Student: How does a binder grip a surface that mixes greasy aromatic rings with charged side chains and polar backbone? That is the problem posed by a Phormidesmis protein annotated as "prokaryotic membrane lipoprotein lipid attachment site".

The target sequence is: MSNSPRQMLLPLLIAITLAGCAGHPPEPPSVTETSAARADLADRVQFIENYVTFRRKYVKLDYDVMYQNNGGGLIPAPSDWDIRLIAEVPPAEIDDWVPVGADKIAVSQPEWLRELPGSIERNGITEWYRKSGTVVAIDRTRSIVAYWNTTMPE

The starting nanobody is: QVQLVESGGGLVQAGGTLKLSCAASGSTFGIIFMAWYRQAPGKQRELVASIVGPGDTKYADSVKGRFTISKDNAENTLYLRMNSLKPEDTAVYYCKAAFPGYEGDDDYWGQGTQVTVSS

Predicted starting complex, target first:
């Protein structure tokens, strides 16, 4: 969490969402949410799958998502996000989490993984992959995946 | 790996409506950003509309209020509803899917679908 997603200056636009302008569709709100906000697995999955096309099965899921909708104001700007998750998945699906063409990388247990909510075991994960802005870790013994995609530097 | 196939283009009179579709197939895991671009003869390819998340949409000024981008996550399909079409909307329309991120993007493009708007 020390490298948490950039917080955008969204409090200013809460007032605009008060009214919902006539003739404009509502903009989706900016979000900073962890899985602690949703008790049911199905609700957690629906939340995550609204942002990223995973289409996977989950046994357990914890996440920390920052999404800043920069386009809802009077002057549009690119949106930013930081999407982090850890999940227990069916063992038959664990390899499907590794992006095609991803590079193996060496990673010491990063702080972002330790800081994710919930009790899914995450120590000692040694198989790490990166493709572009996506980092994925898998643990075949425990059938655990961790995923991180961010638009922010660092 | 990801294949994008556009459809729904054609010839339409000015003031008319078209709905473009872009079906994504293959390894669609991890797609976050989808967009429509267009290229008229002799011009550079330009962004028309983009979508991230549950409805974070952006539009080129020239199409705001006339075009609507949407997606169906269950079907991996991107749509562009084009109303009040003008002759200057004539172009090849391309679908794009991307995995944007801090250290770079992987972009996938369709082959395009022709839209022709007659006076």
């Amino acid at each position: 969490m020390s490298n948490s997603p950039r917080q955008m200056l969204l409090p200013l636009l809460i007032a605009i969402t008060l009214a919902g302008c006539a003739g404009h569709p509502p903009e989706p709100p900016s979000v900073t949410e962890t899985s602690a906000a949703r008790a049911d697995l199905a609700d957690r999955v629906q939340f995550i799958e609204n942002y990223v096309t995973f289409r996977r099965k989950y046994v357990k899921l914890d996440y920390d998502v920052m999404y800043q909708n920069n386009g809802g104001g009077l002057i549009p700007a690119p949106s930013d996000w930081d999407i982090r998750l850890i999940a227990e998945v069916p063992p038959a699906e664990i390899d499907d989490w590794v992006p095609v063409g991803a590079d193996k990388i060496a990673v010491s247990q990063p702080e972002w993984l330790r800081e994710l909510p919930g009790s899914i075991e995450r120590n000692g994960i040694t198989e790490w992959y990166r493709k572009s802005g996506t980092v994925v870790a898998i643990d075949r013994t425990r059938s655990i995946v961790a995923y991180w995609n961010t638009t922010m530097p660092e | 790996q990801v294949q994008l196939v556009e459809s729904g283009g054609g010839l339409v009179q000015a003031g008319g409506t078209l709905k473009l579709s872009c079906a994504a197939s293959g390894s669609t895991f991890g797609i976050i950003f989808m967009a429509w671009y267009r290229q008229a003869p002799g011009k550079q390819r330009e962004l028309v509309a983009s979508i991230v998340g549950p409805g974070d949409t952006k539009y080129a000024d020239s199409v705001k209020g006339r075009f609507t981008i949407s997606k169906d996550n269950a079907e991996n399909t991107l749509y562009l509803r084009m109303n009040s079409l003008k002759p200057e909307d004539t172009a090849v329309y391309y679908c794009k899917a991307a995995f944007p991120g801090y250290e770079g993007d992987d972009d996938y493009w369709g082959q395009g679908t022709q839209v022709t708007v007659s006076s």

Tutor: It must cover the rings while satisfying the polar groups. All structures and binding effects here are predicted, and none is measured. Numbering runs sequentially along each chain, not by an antibody scheme. Mutations are always in the binder, and each variant builds on the incumbent, the best design so far.

Student: Thr28 in CDR1 grazes target Thr53. Tell me if Thr28 to Phe compromises binding.

Tutor: It doesn't; predicted binding strengthens, making this the incumbent. Phe28 lies against target Arg55, and its backbone hydrogen-bonds to Arg56. The larger side chain probably covers that loop better.

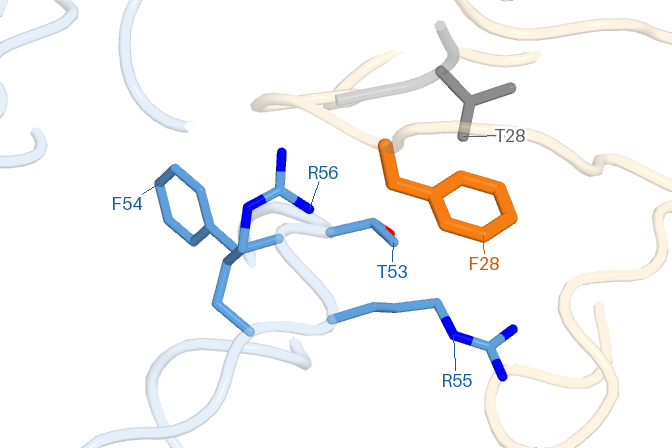
Thr28 to Phe beside target Thr53, Phe54, Arg55 and Arg56, with the old side chain gray, the new orange and the target blue. Throughout, dashed lines are the polar contacts of just the one model drawn; the text follows the consensus of the predictions, so the two can differ.

Student: Phe29 sits among target Trp97, Pro99, Thr134, Val136 and Tyr147. In CDR2, Gly53 skims target Asn50 and Tyr51, and Pro54 meets Pro28, Tyr51 and Tyr67. Do Phe29 to Trp, Gly53 to Tyr and Pro54 to Leu leave binding unchanged?

Tutor: No, predicted binding drops sharply, and no reliable pose emerges. Replacing glycine and proline may distort CDR2, but no single mutation can be blamed.

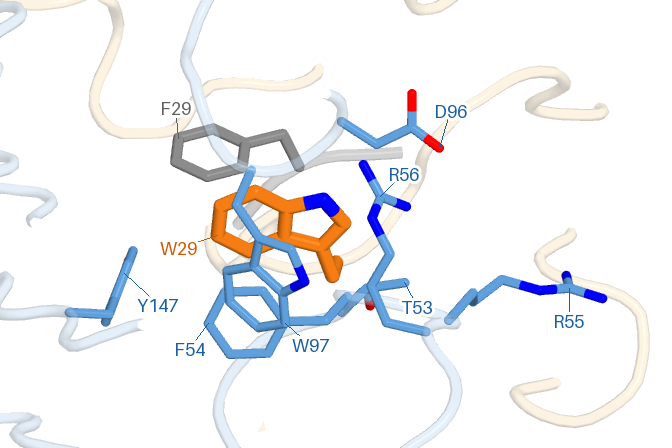
Phe29 to Trp, laid onto the earlier pose, near target Phe54, Trp97 and Tyr147.

Student: Phe28 contacts target Arg55 and Arg56, Met34 has no steady partner, and Val52 rests on target Trp81. Tell me whether Phe28 to Ile, Met34 to Leu and Val52 to Ser leave binding better or worse.

Tutor: Worse, by prediction, with the pose uncertain. Serine may cover the target's tryptophan poorly, though it isn't tested alone.

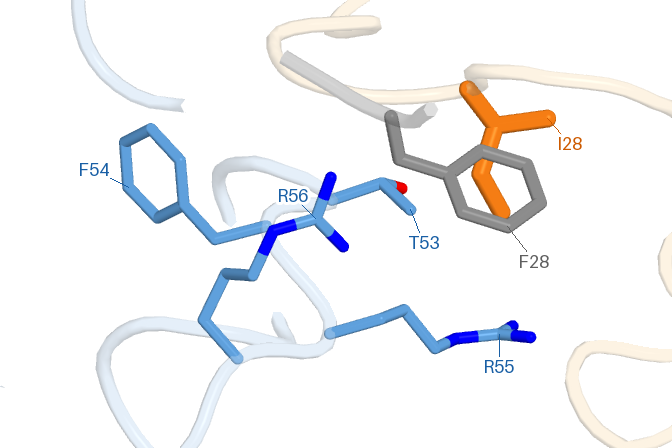
Phe28 to Ile beside target Thr53, Phe54, Arg55 and Arg56.

Student: Phe99 in CDR3 brushes target Thr134. Comment on whether Phe99 to Asn favours binding.

Tutor: It favours predicted binding and is kept. Asn99 hydrogen-bonds to target Thr134 and Asn149, so an amide seems to suit these polar neighbours better than a ring.

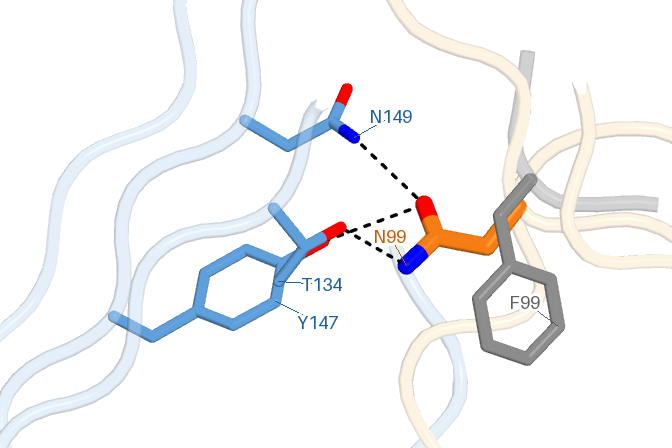
Phe99 to Asn near target Thr134, Tyr147 and Asn149.

Student: Phe29's pocket now includes target Phe54, while Gly104 in CDR3 skims target Ser132 and Gly133. Evaluate the effect of Phe29 to Tyr with Gly104 to Arg.

Tutor: Predicted affinity decreases. Tyr29 retains only target Pro99, and Arg104 hardly reaches Ser132. The hydroxyl may fit poorly in that greasy pocket, although the arginine could contribute.

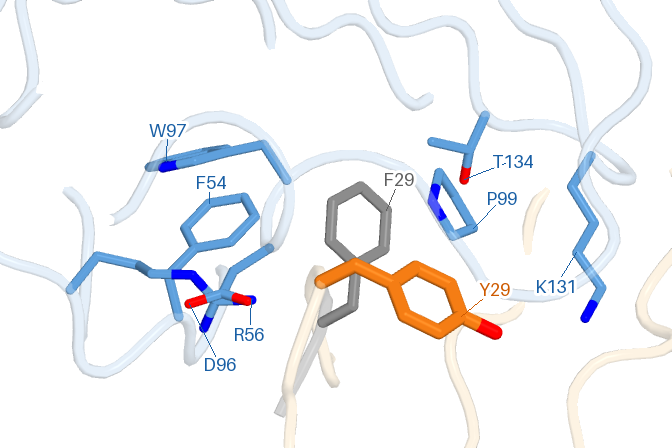
Phe29 to Tyr near target Phe54, Trp97 and Pro99.

Student: Pro54 leans on target Pro28 and Tyr51. Tell me if Pro54 to Lys compromises binding.

Tutor: Yes, modelled binding is compromised. Lys54 touches target Asn50 and makes a backbone hydrogen bond with it, but loses both ring contacts. Proline's shape and stiffness probably matter more.

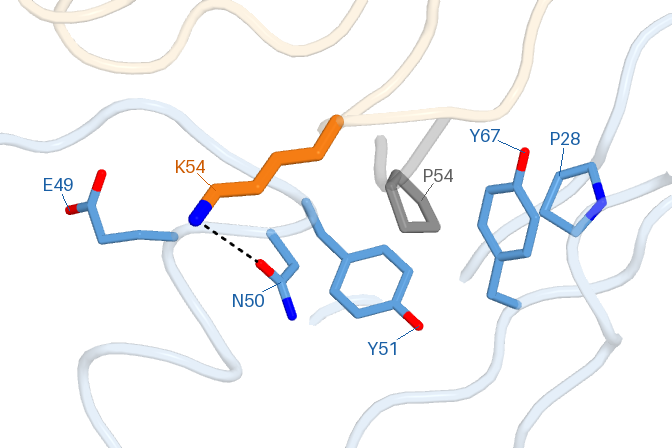
Pro54 to Lys near target Pro28, Asn50 and Tyr51.

Student: Gly53 skims target Asn50 and Tyr51, Tyr59 meets target His24, and Asp105 grazes target Ser132. Do Gly53 to Ser, Tyr59 to Asp and Asp105 to Ile leave binding unchanged?

Tutor: No, predicted binding falls steeply, without a trustworthy pose. Both variants replacing Gly53 fare badly, suggesting little room there, but both carry other mutations.

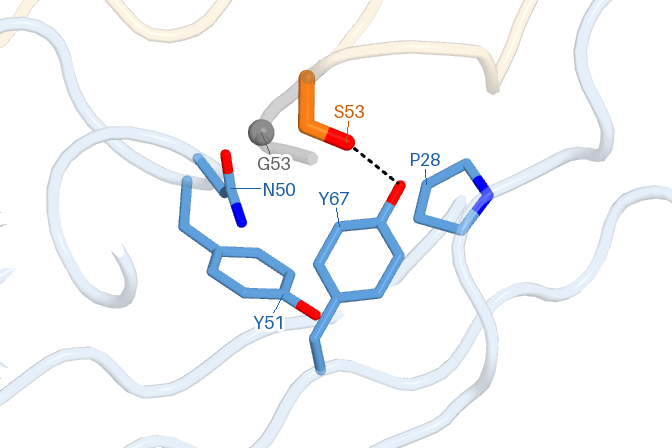
Gly53 to Ser near target Asn50, Tyr51 and Tyr67.

Student: Phe28 lines target Thr53 through Arg56, Phe29 fills its pocket, and Lys58 in CDR2 brushes target Glu27, Asn69, Ala77 and Ser79. Is binding better or worse with Phe28 to Ile, Phe29 to Trp and Lys58 to Arg?

Tutor: Neither; predicted binding looks about equal, so the incumbent stays. Ile28 makes only light contact, Trp29 holds the pocket, and Arg58 hydrogen-bonds to target Asn69, Ser79 and the Ala77 backbone. Gains and losses may cancel.

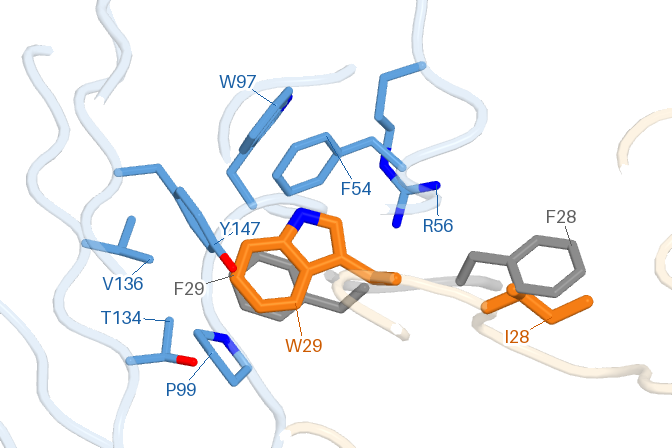
Phe28 to Ile and Phe29 to Trp near target Phe54, Arg56, Trp97 and Tyr147.

Student: Val52 touches target Tyr67 and Trp81, and Lys58 remains loosely engaged. Pro100 in CDR3 touches target Trp81 and bonds through its backbone to Asn149. Do Val52 to Ile, Lys58 to Arg and Pro100 to Arg favour binding?

Tutor: They favour it in the prediction, and all are kept. Ile52 retains both aromatic partners. Arg58 hydrogen-bonds to target Ser79 and the Ala77 backbone, and Arg100 to target Asn149 and the Thr150 backbone. Arginine's reach and multiple hydrogen-bond donors plausibly help, but the credit is shared.

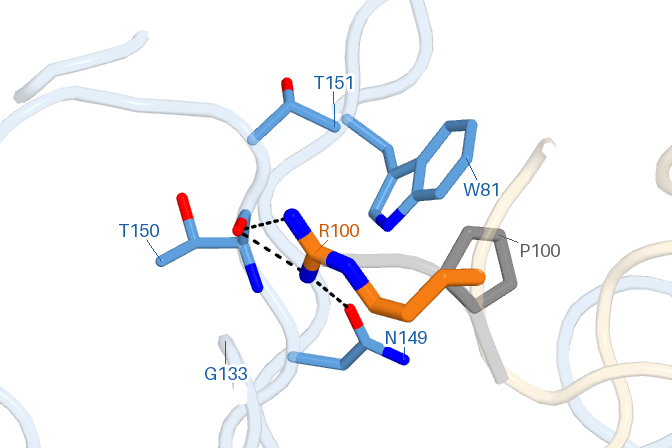
Pro100 to Arg near target Trp81, Gly133, Asn149 and Thr150.

Student: Phe29 contacts target Phe54, Trp97, Pro99, Val136 and Tyr147. Evaluate Phe29 to Trp alone.

Tutor: There is no discernible effect on predicted affinity, so it isn't kept. Trp29 hydrogen-bonds to the target's Trp97 backbone and gains Thr134 but loses Phe54, perhaps an even trade.

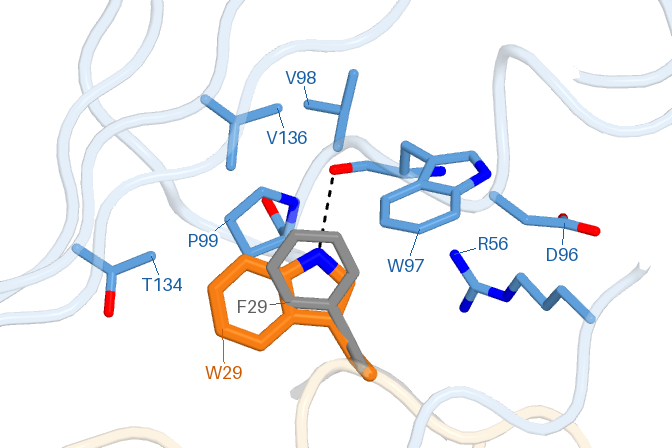
Phe29 to Trp near target Trp97, Pro99, Thr134 and Val136.

Student: Phe28 touches target Thr53 and Phe54 and bonds to Arg56, while Gly55 in CDR2 grazes target Pro28. Tell me if Phe28 to Ile with Gly55 to Asp compromises binding.

Tutor: It doesn't; predicted binding strengthens, and both carry forward. Ile28 keeps those contacts and adds target Arg55, while framework Lys71 gains a hydrogen bond to the target's Asn50 backbone. Asp55 has no steady partner. Ile28 made no such gain in earlier combinations, so the cause is unclear.

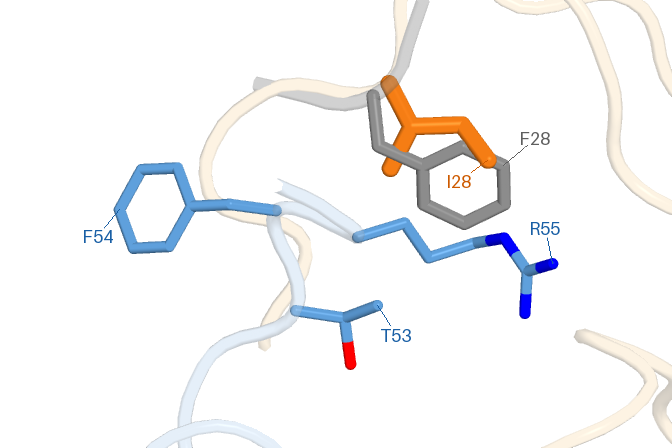
Phe28 to Ile beside target Thr53, Phe54 and Arg55.

Student: Arg58 bonds to target Asn69, Ala77 and Ser79, and Arg100 to target Asn149 and Thr150. Do Arg58 to Asp and Arg100 to Leu leave binding unchanged?

Tutor: No, computed binding plunges, and the pose becomes unreliable. Neither new side chain can donate arginine's hydrogen bonds, a likely cause, though their effects aren't separated.

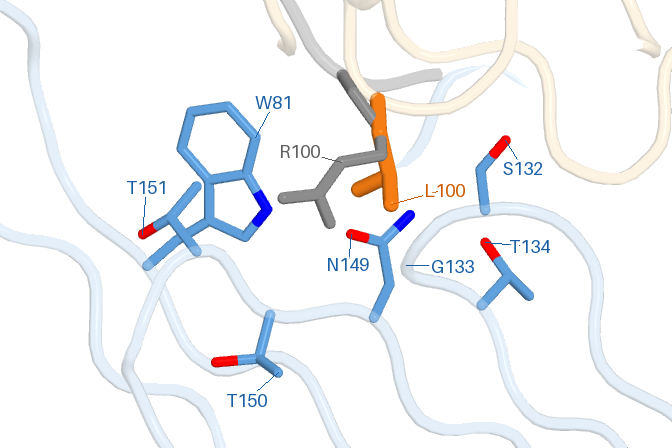
Arg100 to Leu near target Gly133, Asn149 and Thr150.

Student: Gly104 has no lasting target contact. Does Gly104 to Asp leave binding better or worse?

Tutor: Neither, by prediction, and the incumbent stands. Asp104 finds no partner either, and losing the bond from binder Asp105 to target Ser132 apparently costs little.

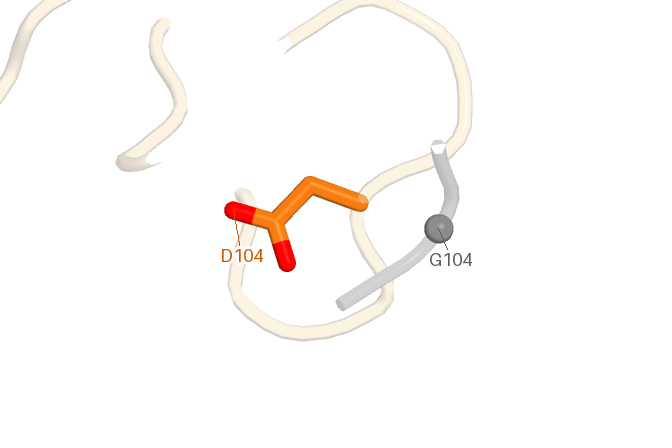
Gly104 to Asp, with no target residue close enough to draw.

Student: Glu103 in CDR3 also lacks a steady partner. Comment on whether Glu103 to Gly favours or disfavours binding.

Tutor: It is predicted to do neither and isn't kept. Gly103 stays out of contact, so there is probably little to lose.

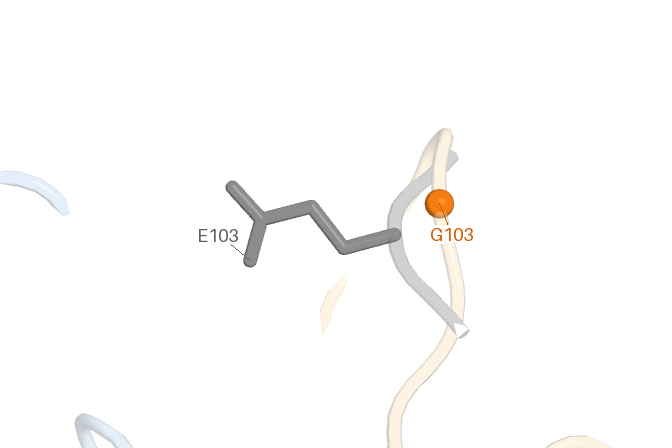
Glu103 to Gly, with no target residue close enough to draw.

Student: Phe29 occupies its pocket, Ile32 in CDR1 touches target Val52, Trp81 and Asn149, and Glu103 remains free. Evaluate Phe29 to Trp, Ile32 to Gln and Glu103 to Gly.

Tutor: Predicted affinity increases, giving a new incumbent. Trp29 keeps the pocket contacts and bonds to the target's Trp97 backbone. Gln32 stays against target Trp81 and hydrogen-bonds to Asn149. Gly103 touches nothing steadily, but neighbouring Tyr102 gains target Trp81 and the Ser79 backbone. The other two mutations were neutral singly, which points to Gln32, though they may cooperate.

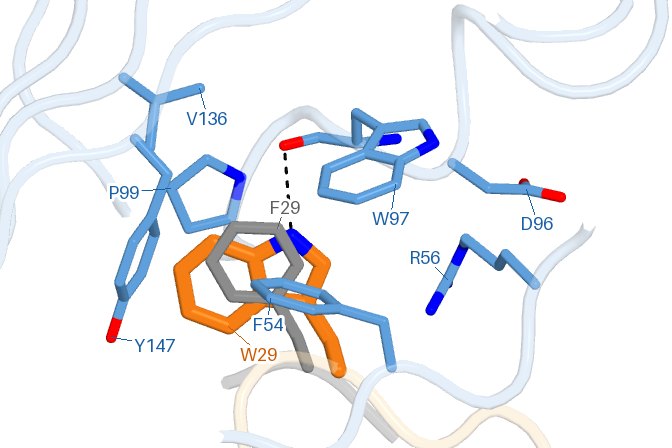
Phe29 to Trp near target Phe54, Trp97, Pro99, Val136 and Tyr147.

Student: Trp29 holds that pocket, and Arg100 bonds to the backbone of target Gly133 and Thr150. Tell me if Trp29 to Phe with Arg100 to Pro compromises binding.

Tutor: Yes, severely in the prediction, with no dependable pose. Both side chains lose their hydrogen bonds. Yet earlier incumbents carried Phe29 and Pro100 together, so the surrounding mutations may have changed what these positions need.

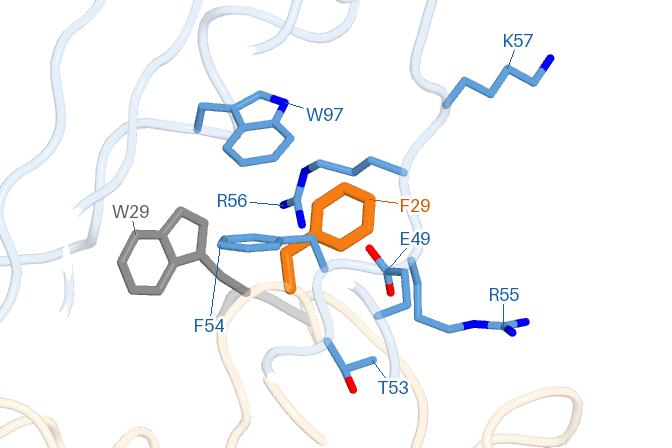
Trp29 to Phe, laid onto the earlier pose, near target Phe54, Arg56 and Trp97.

Student: Which design comes out best, and what does this target want?

Tutor: The incumbent that introduced Gln32 is predicted to bind far better than the start, with a confident interface.

Its sequence is: QVQLVESGGGLVQAGGTLKLSCAASGSIWGIQFMAWYRQAPGKQRELVASIIGPDDTRYADSVKGRFTISKDNAENTLYLRMNSLKPEDTAVYYCKAANRGYGGDDDYWGQGTQVTVSS

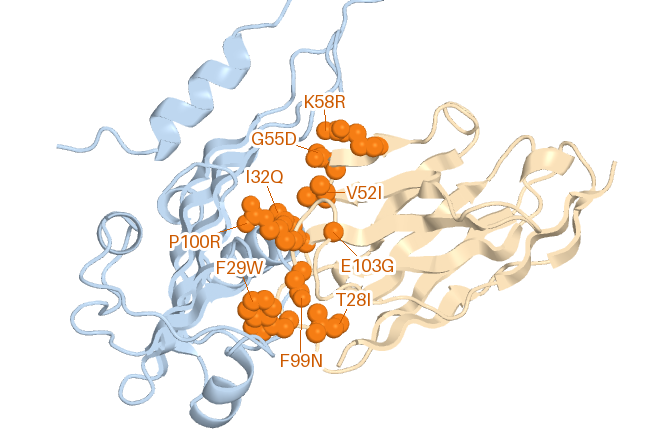
The final complex, with the target pale blue, the binder pale orange and side chains differing from the start as orange spheres.

Tutor: The predictions favour phenylalanine or tryptophan at binder position 29, in the pocket formed by target Phe54, Trp97, Pro99, Val136 and Tyr147. They favour a sizeable hydrophobe at 28, with Gly30 and Ile31 pairing backbones with target Thr53. Binder Ile52 covers target Tyr67 and Trp81, and Tyr102 also leans on Trp81.

At the polar edges, they favour hydrogen-bond donors: binder Arg58 toward target Ala77 and Ser79, Arg100 toward target Gly133 and Thr150, and amides at 32 and 99 near target Asn149. Binder Asp56 retains its bonds to target Tyr67 and Ser79, and Asp106 its salt bridge to target Lys131.

They disfavour lysine in place of Pro54 and, on evidence from combined mutations only, replacing Gly53, using tyrosine at 29 or serine at 52, and stripping out those arginines. Positions 103 and 104 appear to offer little on their own.